A histidine sits at the end of the first strand of this target, a bacterial glycosyl transferase family 4 domain-containing protein, possibly just one domain of it. The binding site takes in that strand, nearby loops and the face of a long helix. Every structure here is a prediction, and each binding outcome is computed from its modelled interface, not measured.

The target's sequence: MRILFIHQNFPGQFKHLAPALVGKGHSVTVMTMKKENAGWQGIRFVPYSAERRSTPGMHPWVIEFETKVIRGEALFRAALLLRQEGFYPDGVLSCRSGN

The starting design, a 94-residue minibinder: GEGEEGEEIAIIVGQEELEDPPMRLAIERIVMLLRREIDPNTRLRAILIRADPDDPSRVTVREIEVEDEESLRRAFEEVVDSDYDIIAIVLRPQ

Predicted starting complex, target first:
């Protein structure tokens, strides 16, 4: 099975689950904003980060919401890059011919 | 795909990721993107998991069939509203 964790500050609650799934022979990928992820054997990391800053001069409550939107956009863009790298099933070539 | 070609994909997300509506929307879009890229007939299941805080060996598991974006959104809402720890979205090609 291919497994994708989405967690802004990995590992958090996944510190035991993610390695356990690697130990069971699953493909484990993590999308995270955390910059330093060394020491995790068998885990592929896909970092995402804000590509732009919040708009200057906005009301503080609006800036907080915009920050979350920018993070969500960054997550989605990172997922598009992961798609280009062939995260999808690589064994479905016969499906292209009929499925 | 059909037959033995489809490897299952699981997307695993914690409650904290789903508490912010913009992050929830982004994750919803990722799930729907993956479904479209695999196969329009890809089956989705949502598996909601909550550990008993007094006995971590005891868990509550709720399975939901996800047929569309609306049912996915409802599953994500339930994670937050009913205080589940984790949701796994399982995509099975075919």
């Amino acid at each position: 099975m291919r497994i994708l964790f989405i967690h802004q500050n990995f590992p958090g609650q996944f510190k035991h689950l993610a390695p356990a799934l690697v130990g069971k022979g699953h493909s484990v990928t993590v999308m995270t904003m955390k910059k330093e992820n060394a020491g995790w054997q068998g885990i592929r990391f896909v970092p995402y980060s804000a590509e732009r800053r919040s708009t200057p001069g906005m009301h503080p409550w609006v800036i907080e919401f915009e920050t979350k939107v920018i993070r969500g956009e960054a997550l989605f863009r990172a997922a598009l890059l992961l798609r280009q790298e062939g995260f999808y099933p690589d064994g479905v070539l016969s499906c292209r011919s009929g499925n | 795909g059909e037959g033995e070609e489809g490897e299952e994909i699981a997307i695993i997300v914690g409650q904290e990721e789903l508490e912010d509506p913009p992050m929830r929307l982004a994750i919803e879009r990722i799930v729907m993107l993956l479904r479209r890229e695999i196969d329009p007939n890809t089956r989705l299941r949502a598996i909601l998991i909550r550990a008993d805080p007094d006995d971590p060996s005891r868990v509550t598991v709720r399975e939901i069939e996800v047929e569309d974006e609306e049912s996915l959104r409802r599953a994500f809402e339930e994670v937050v509203d009913s205080d589940y720890d984790i949701i796994a979205i399982v995509l099975r090609p075919q």

The binder pairs its first strand with the target's and sets its third helix against the long target helix. Each variant is built on, and compared with, the best design so far.

## Glu17 and Glu37

What does E17N+E37L do? Predicted affinity falls steeply. In the binder's second helix, the shorter Asn17 keeps a hydrogen bond to the backbone of the target's Gln8 but loses Ile6 and His7. In the third helix, Leu37 still meets the target's Tyr88 but cannot form glutamate's salt bridge to Arg83. The pose also shifts, and neither swap can be blamed alone.

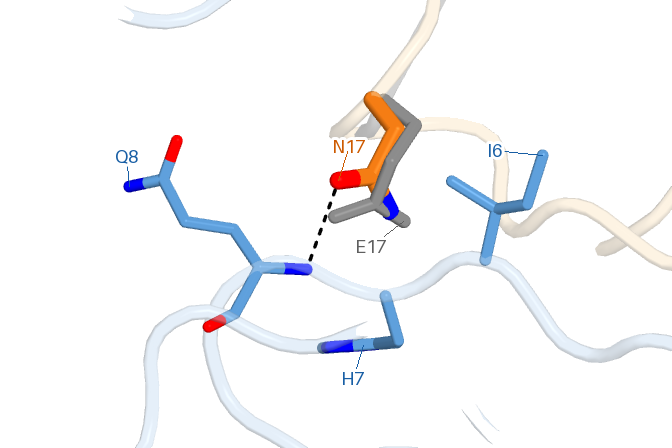
E17N beside the target's Ile6, His7 and Gln8, with the old side chain gray, the new one orange and target residues blue. In every panel, a dashed line is a polar contact in that particular model; only those that persist from model to model count as bonds in the text.

## Pro22 and Leu33

How does P22D+L33F, both in the third helix, fare? It is predicted to be very harmful. The binder's Pro22 rested against the target's Phe65, Lys68 and Val69, whereas Asp22 keeps only Lys68. Binder Phe33 adds the target's Leu80 to its contact with Arg83, and binder Asp20 moves its salt bridge from Lys68 to Arg71. Trading a nonpolar ring for a charge at 22 is a plausible cost.

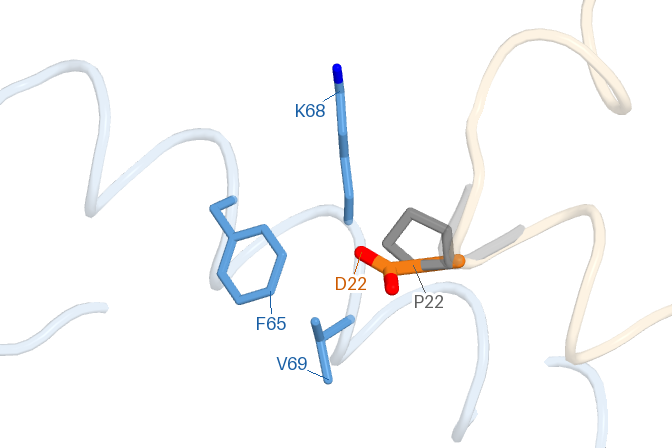
P22D with the target's Phe65, Lys68 and Val69.

## Glu37 and Ile86

What about E37L+I86Y? Predicted affinity rises, and both swaps are carried forward. Binder Leu37 gives up the Arg83 salt bridge and settles against the target's Tyr88, Val92 and Leu93. On the binder's fourth strand, Tyr86 extends isoleucine's contact with the target's Phe14 to Gln13 and Leu17. Broader nonpolar contact may explain the gain. Evidently E37L can be tolerated, which casts suspicion on E17N in the first variant.

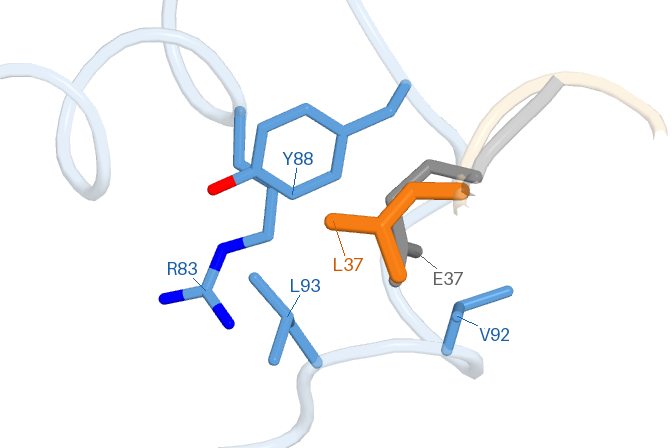
E37L among the target's Arg83, Tyr88, Val92 and Leu93.

## Ala10 and Pro22

Where does A10M+P22K lead? To a large fall in predicted affinity. Met10, in the binder's first strand, keeps its backbone bonds to the target's Arg2 and Leu4 and adds contact with Met1. The pose shifts, however, and binder Lys22 leaves the target's Phe65, Lys68 and Val69 for Phe87. Both charges tried at 22 lose the nonpolar patch, suggesting that proline suits it, though A10M may contribute.

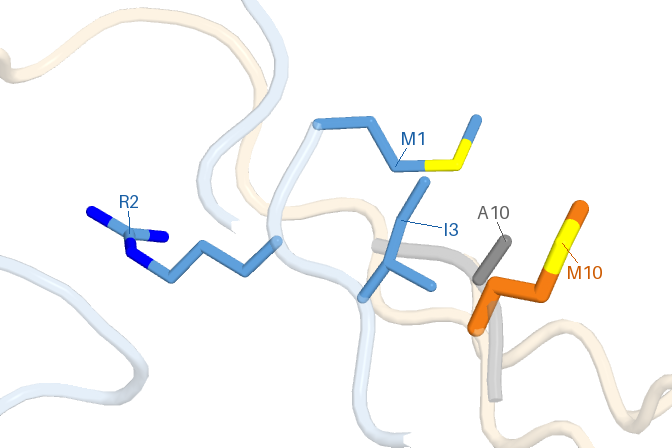
A10M near the target's Met1, Arg2 and Ile3.

## Glu4

Does E4Y matter? The swap is predicted to be harmless, and is not kept. Neither glutamate nor tyrosine makes lasting contact with the target from this spot in the binder's first helix.

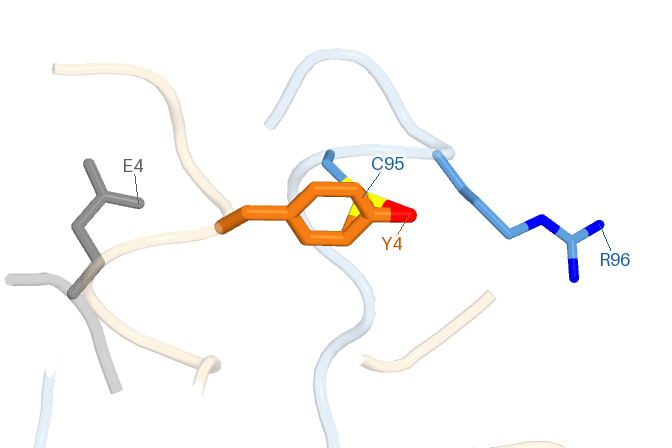
E4Y with the target's Cys95 and Arg96, the old binder laid onto the new pose.

## Met23

What happens with M23N? Predicted affinity holds about steady. Met23, early in the binder's third helix, leaned on the target's Arg71, while the shorter, polar Asn23 only grazes Gly72 and Leu75. The Arg71 contact seems dispensable, but methionine stays.

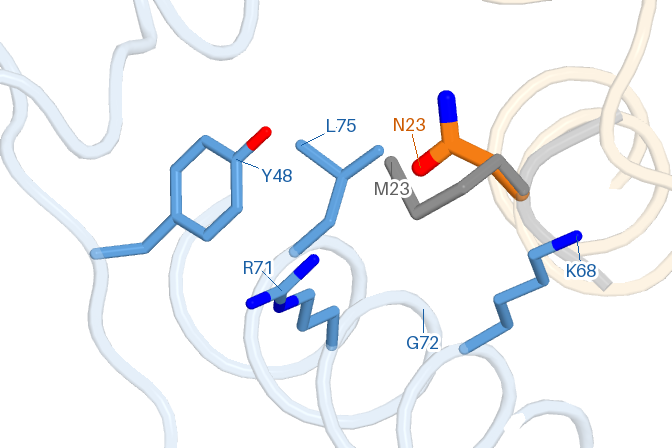
M23N facing the target's Tyr48, Lys68, Arg71, Gly72 and Leu75.

## Glu16

Does E16T make a difference? Predicted affinity hardly moves. In the binder's second helix, Glu16 only brushed the target's His7 and Asn9, and threonine brushes His7, so there was little to lose. Glutamate remains.

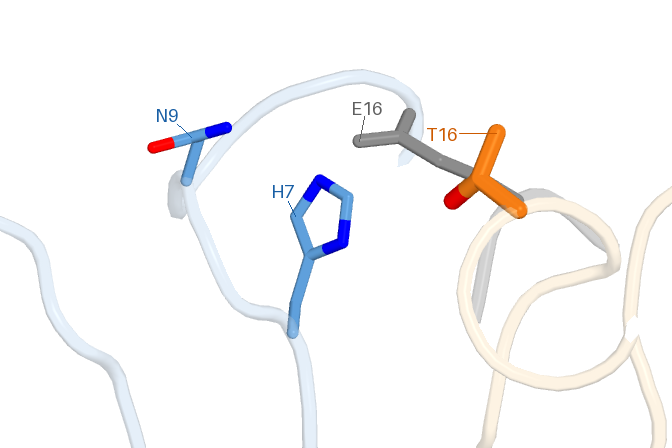
E16T next to the target's His7 and Asn9.

## Glu17 and Arg36

How does E17M+R36P turn out? The pair is predicted to be helpful and joins the best design so far. Binder Glu17 hydrogen-bonded to the target's His7 and Gln8; Met17 gives up those bonds and lies along Ile6, His7 and Gln8. A long, uncharged side chain may cover this strand end better. In the third helix, binder Arg36 had no steady contact and Pro36 just skims the target's Arg83. Methionine is the likelier contributor, but no variant separates the two.

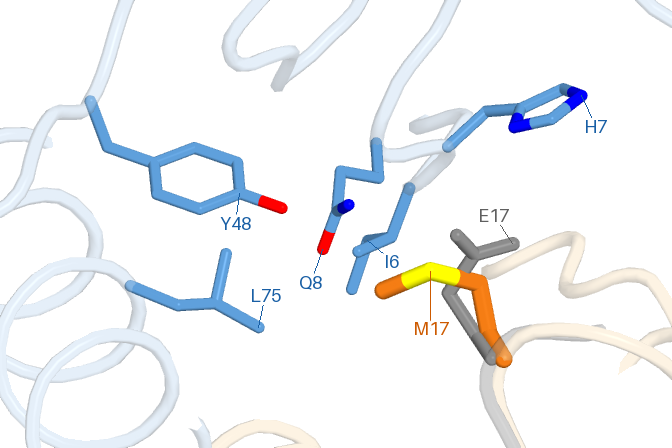
E17M with the target's Ile6, His7, Gln8, Tyr48 and Leu75.

## Glu16 as an amide

What is the effect of E16Q? Predicted affinity is essentially unchanged. By now the binder's Glu16 hydrogen-bonds to the target's His7 and Gln13, and Gln16 holds on to neither. Those bonds appear to add little, perhaps because water can replace them. The swap is left behind.

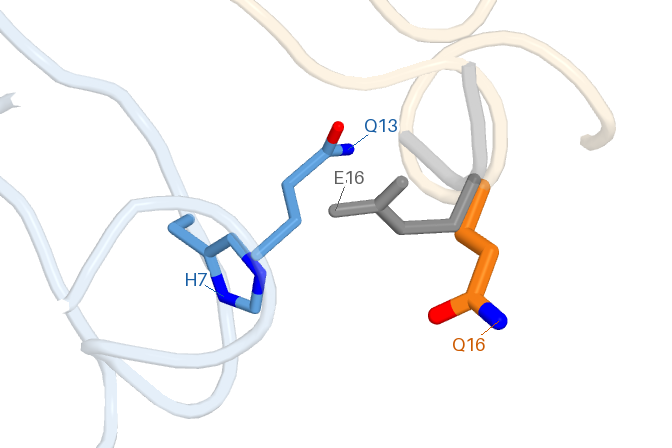
E16Q near the target's His7 and Gln13.

## Met23 and Ala26

What comes of M23D+A26F, in the third helix? Predicted affinity falls. Binder Asp23 loses the target's Arg71 and Gly72 and scarcely reaches Lys68. Binder Ala26 sat against the target's Gly72; Phe26 spreads to Val69 and Glu73 too, while binder Pro22 loses Val69. Since asparagine was tolerated at 23, the new charge or the bulky ring between the helices may be responsible.

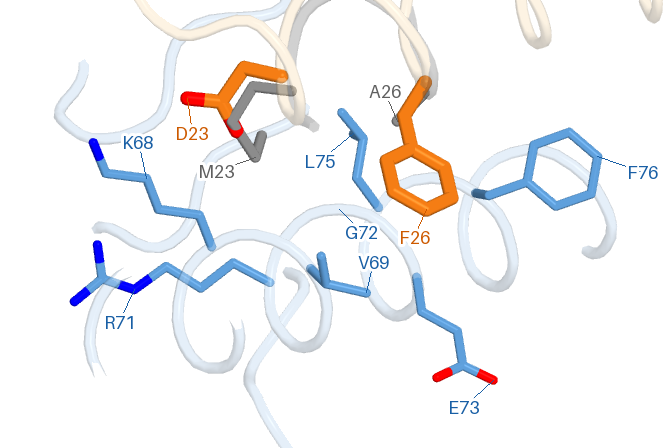
M23D+A26F along the target helix from Lys68 to Phe76, including Arg71 and Gly72.

## Glu16 and Tyr86

How do things stand after E16D+Y86D? The pair is predicted to be harmless, and is not adopted. Binder Asp16 has only glancing contact with the target's His7 and Gln13. Binder Asp86 loses the target's Leu17 but keeps Phe14 and hydrogen-bonds to Gln13. That bond may offset the missing ring, so tyrosine does not look essential.

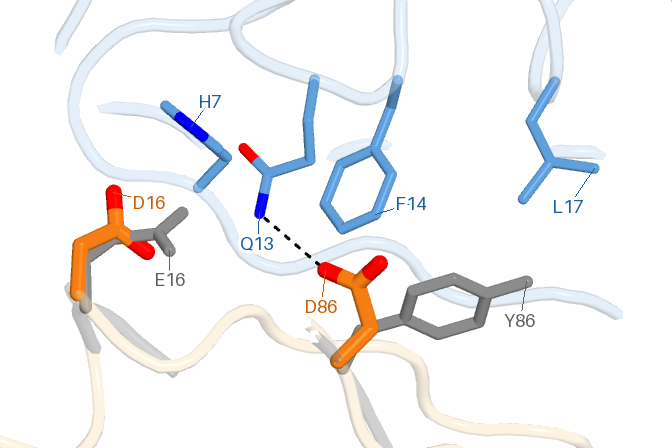
E16D+Y86D with the target's His7, Gln13, Phe14 and Leu17.

## Leu33 and Leu34

What does L33A+L34H bring? A fall in predicted affinity. At this stage the binder's Leu33 nestles among the target's Phe76, Ala79, Leu80 and Arg83, and alanine keeps only the backbone hydrogen bond to Arg83. Next along the helix, binder His34 reaches the target's Tyr88, where leucine had only faint contacts with Leu4 and Arg83. The uncovered nonpolar surface near 33 is a likely cost, though histidine may share the blame.

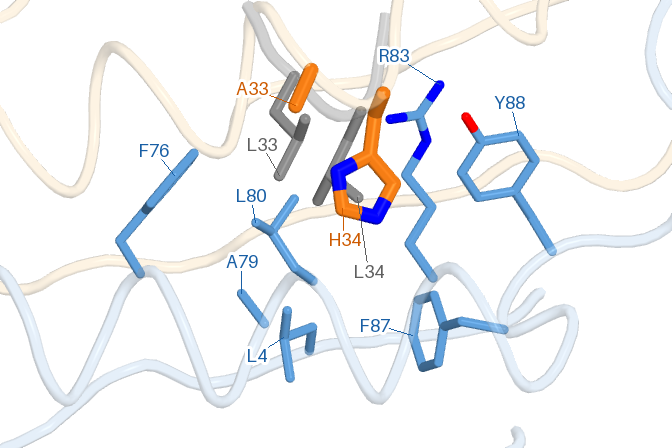
L33A+L34H among target residues including Phe76, Ala79, Leu80, Arg83 and Tyr88.

## Met17 and Met23

What if the design takes M17H+M23H? The change is predicted to be harmful. Binder His17 keeps the target's His7 and Gln8, bonding to the Gln8 backbone, but loses Ile6. Binder His23 leaves the target's Arg71 and Gly72 for Lys68. Given the earlier tolerance at 23, the stiffer, more polar side chain at 17 is the stronger suspect.

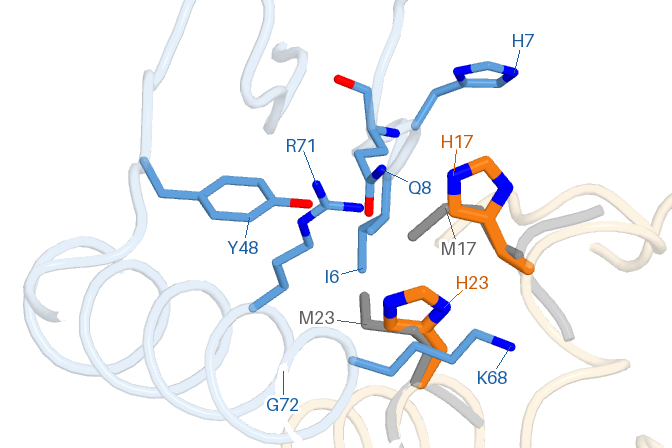
M17H+M23H with target residues including Ile6, His7, Gln8, Lys68 and Arg71.

## Asp85

Does D85Y change anything? Predicted affinity stays about level, and aspartate is retained. This residue of the binder's fourth strand bonds to the target's Gln13 through its backbone, which tyrosine does equally well. Binder Glu16 loses its hydrogen bonds here, again at no evident cost.

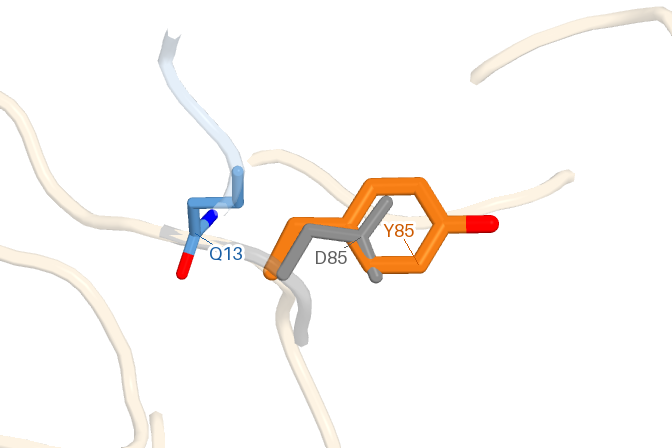
D85Y beside the target's Gln13.

## Ile30 and Leu33

What follows from I30M+L33E? Predicted affinity drops sharply. From the middle of the third helix, binder Ile30 touched the target's Ile6, Leu75, Phe76 and Ala79. Met30 adds Leu4 but lets go of Leu75 and Phe76. Binder Glu33 makes no lasting contact, even with the target's positively charged Arg83. Together the swaps strip much of the nonpolar cover from the target helix, which probably explains the loss.

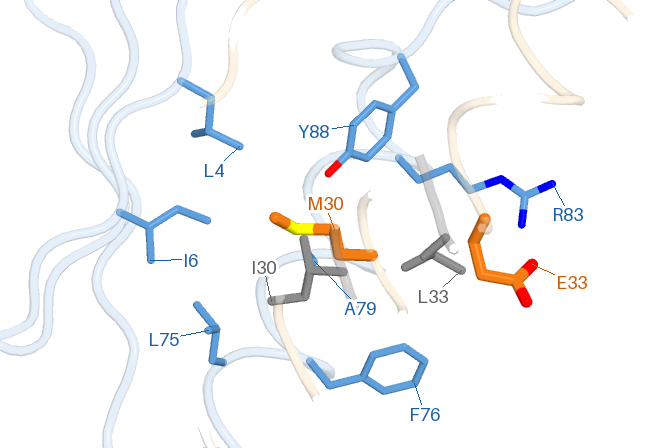
I30M+L33E with target residues including Ile6, Leu75, Phe76, Ala79 and Arg83.

## Glu8

How does E8P fare, in the loop before the binder's first strand? Predicted affinity rises, and the swap is carried forward. Like glutamate, binder Pro8 touches the target's Met1 and forms a backbone hydrogen bond with Arg2, so the contacts do not explain the gain. Proline restricts the backbone and might hold the entry to the strand in a shape suited to pairing.

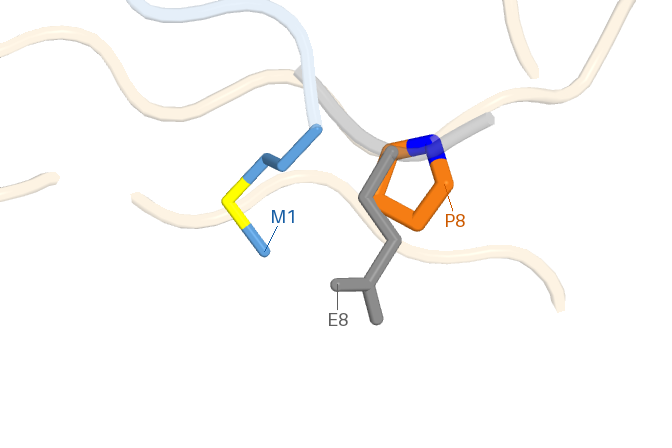
E8P against the target's Met1.

## Ile9 and Gly14

What does I9Q+G14I do in the first strand? It is predicted to be harmful. Binder Ile9 touched the target's Arg2 and Phe87; Gln9 loses Phe87, meets Met1 and hydrogen-bonds to the Arg2 backbone. Binder Ile14 goes beyond glycine's light contacts, bonding to the backbone of the target's Ile6 and pressing on His7, Gln13 and Phe14. Meanwhile binder Glu7 and Pro8 lose bonds to the target's Met1 and Arg2, respectively. The rearranged pairing may cost more than the new contacts repay.

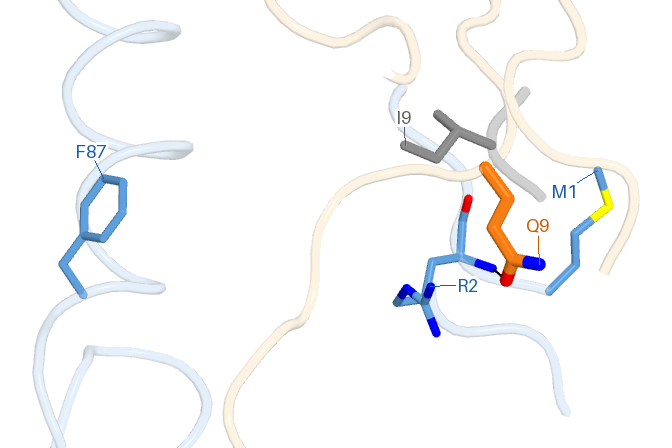
I9Q with the target's Met1, Arg2 and Phe87.

## Glu19

Does the charge reversal E19K register? Predicted affinity is about the same, so glutamate stays. Neither side chain steadily engages the target from this position in the binder's second helix.

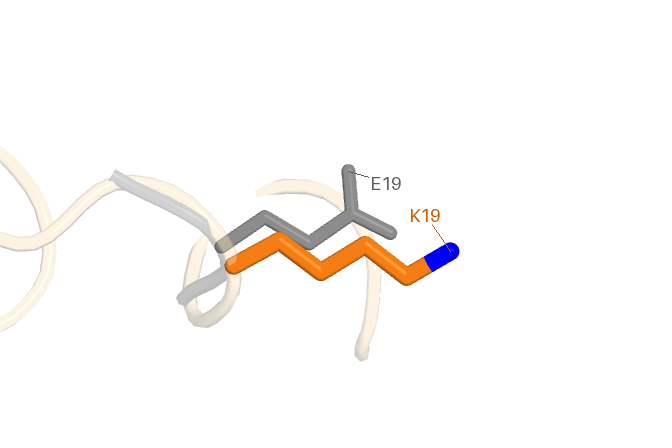
E19K, with no target residue close enough to be drawn.

## Met17 and Leu34

What is the result of M17K+L34I? Predicted affinity falls a long way. Binder Lys17 keeps the target's Gln8 but loses Ile6 and His7, as asparagine did. Binder Ile34 finds the target's Phe87, where leucine had just skimmed Leu4. Lysine is long like methionine, but its charged tip probably suits this spot poorly. A cost from the branched isoleucine in the helix cannot be excluded.

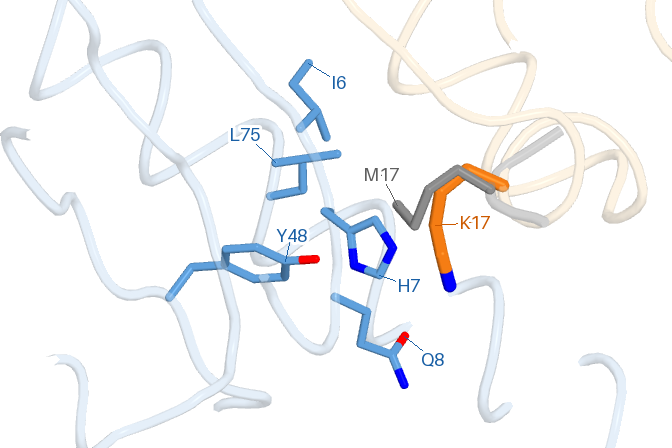
M17K with the target's Ile6, His7, Gln8, Tyr48 and Leu75.

## What the target wants

The best design overall carries E8P+E17M+R36P+E37L+I86Y. Its predicted affinity is far above that of the starting design, and its interface is modelled with confidence.

Its sequence: GEGEEGEPIAIIVGQEMLEDPPMRLAIERIVMLLRPLIDPNTRLRAILIRADPDDPSRVTVREIEVEDEESLRRAFEEVVDSDYDYIAIVLRPQ

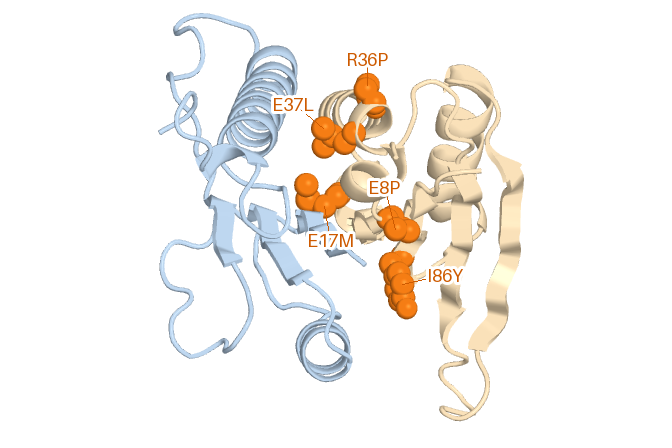
The final complex, with the target pale blue, the binder pale orange and the side chains changed from the start as orange spheres.

The predictions favor a binder strand that pairs with the backbone of the target's Arg2, Leu4 and Ile6. Binder Ala10 and Ile12 make those bonds, with Ile9, Ile11 and Ile12 supplying nonpolar side chains. Proline at 8, leading into this strand, is the only gain traced to a single swap. Beside the target's Ile6, His7 and Gln8, the models prefer a long, uncharged methionine at binder position 17.

Along the target helix, they favor a nonpolar stripe on the binder: Pro22 against Phe65 and Val69, a small Ala26 opposite Gly72, and Ile30 and Leu33 over the surface from Leu75 to Arg83. Leu37 and Tyr86 arrived together in a predicted gain, although Leu37 ends up touching only the target's Arg83 and position 86 also accepts aspartate. Binder positions 4, 16, 19 and 85 tolerate the swaps tried, and 23 accepts asparagine.

The predictions argue against asparagine, histidine or lysine at 17, a charge at 22, and replacing Leu33 with something tiny or acidic. They also suggest caution with bulk at 26 and with swaps that disturb the strand pairing. These warnings all come from paired swaps, so each is an inference about which change mattered.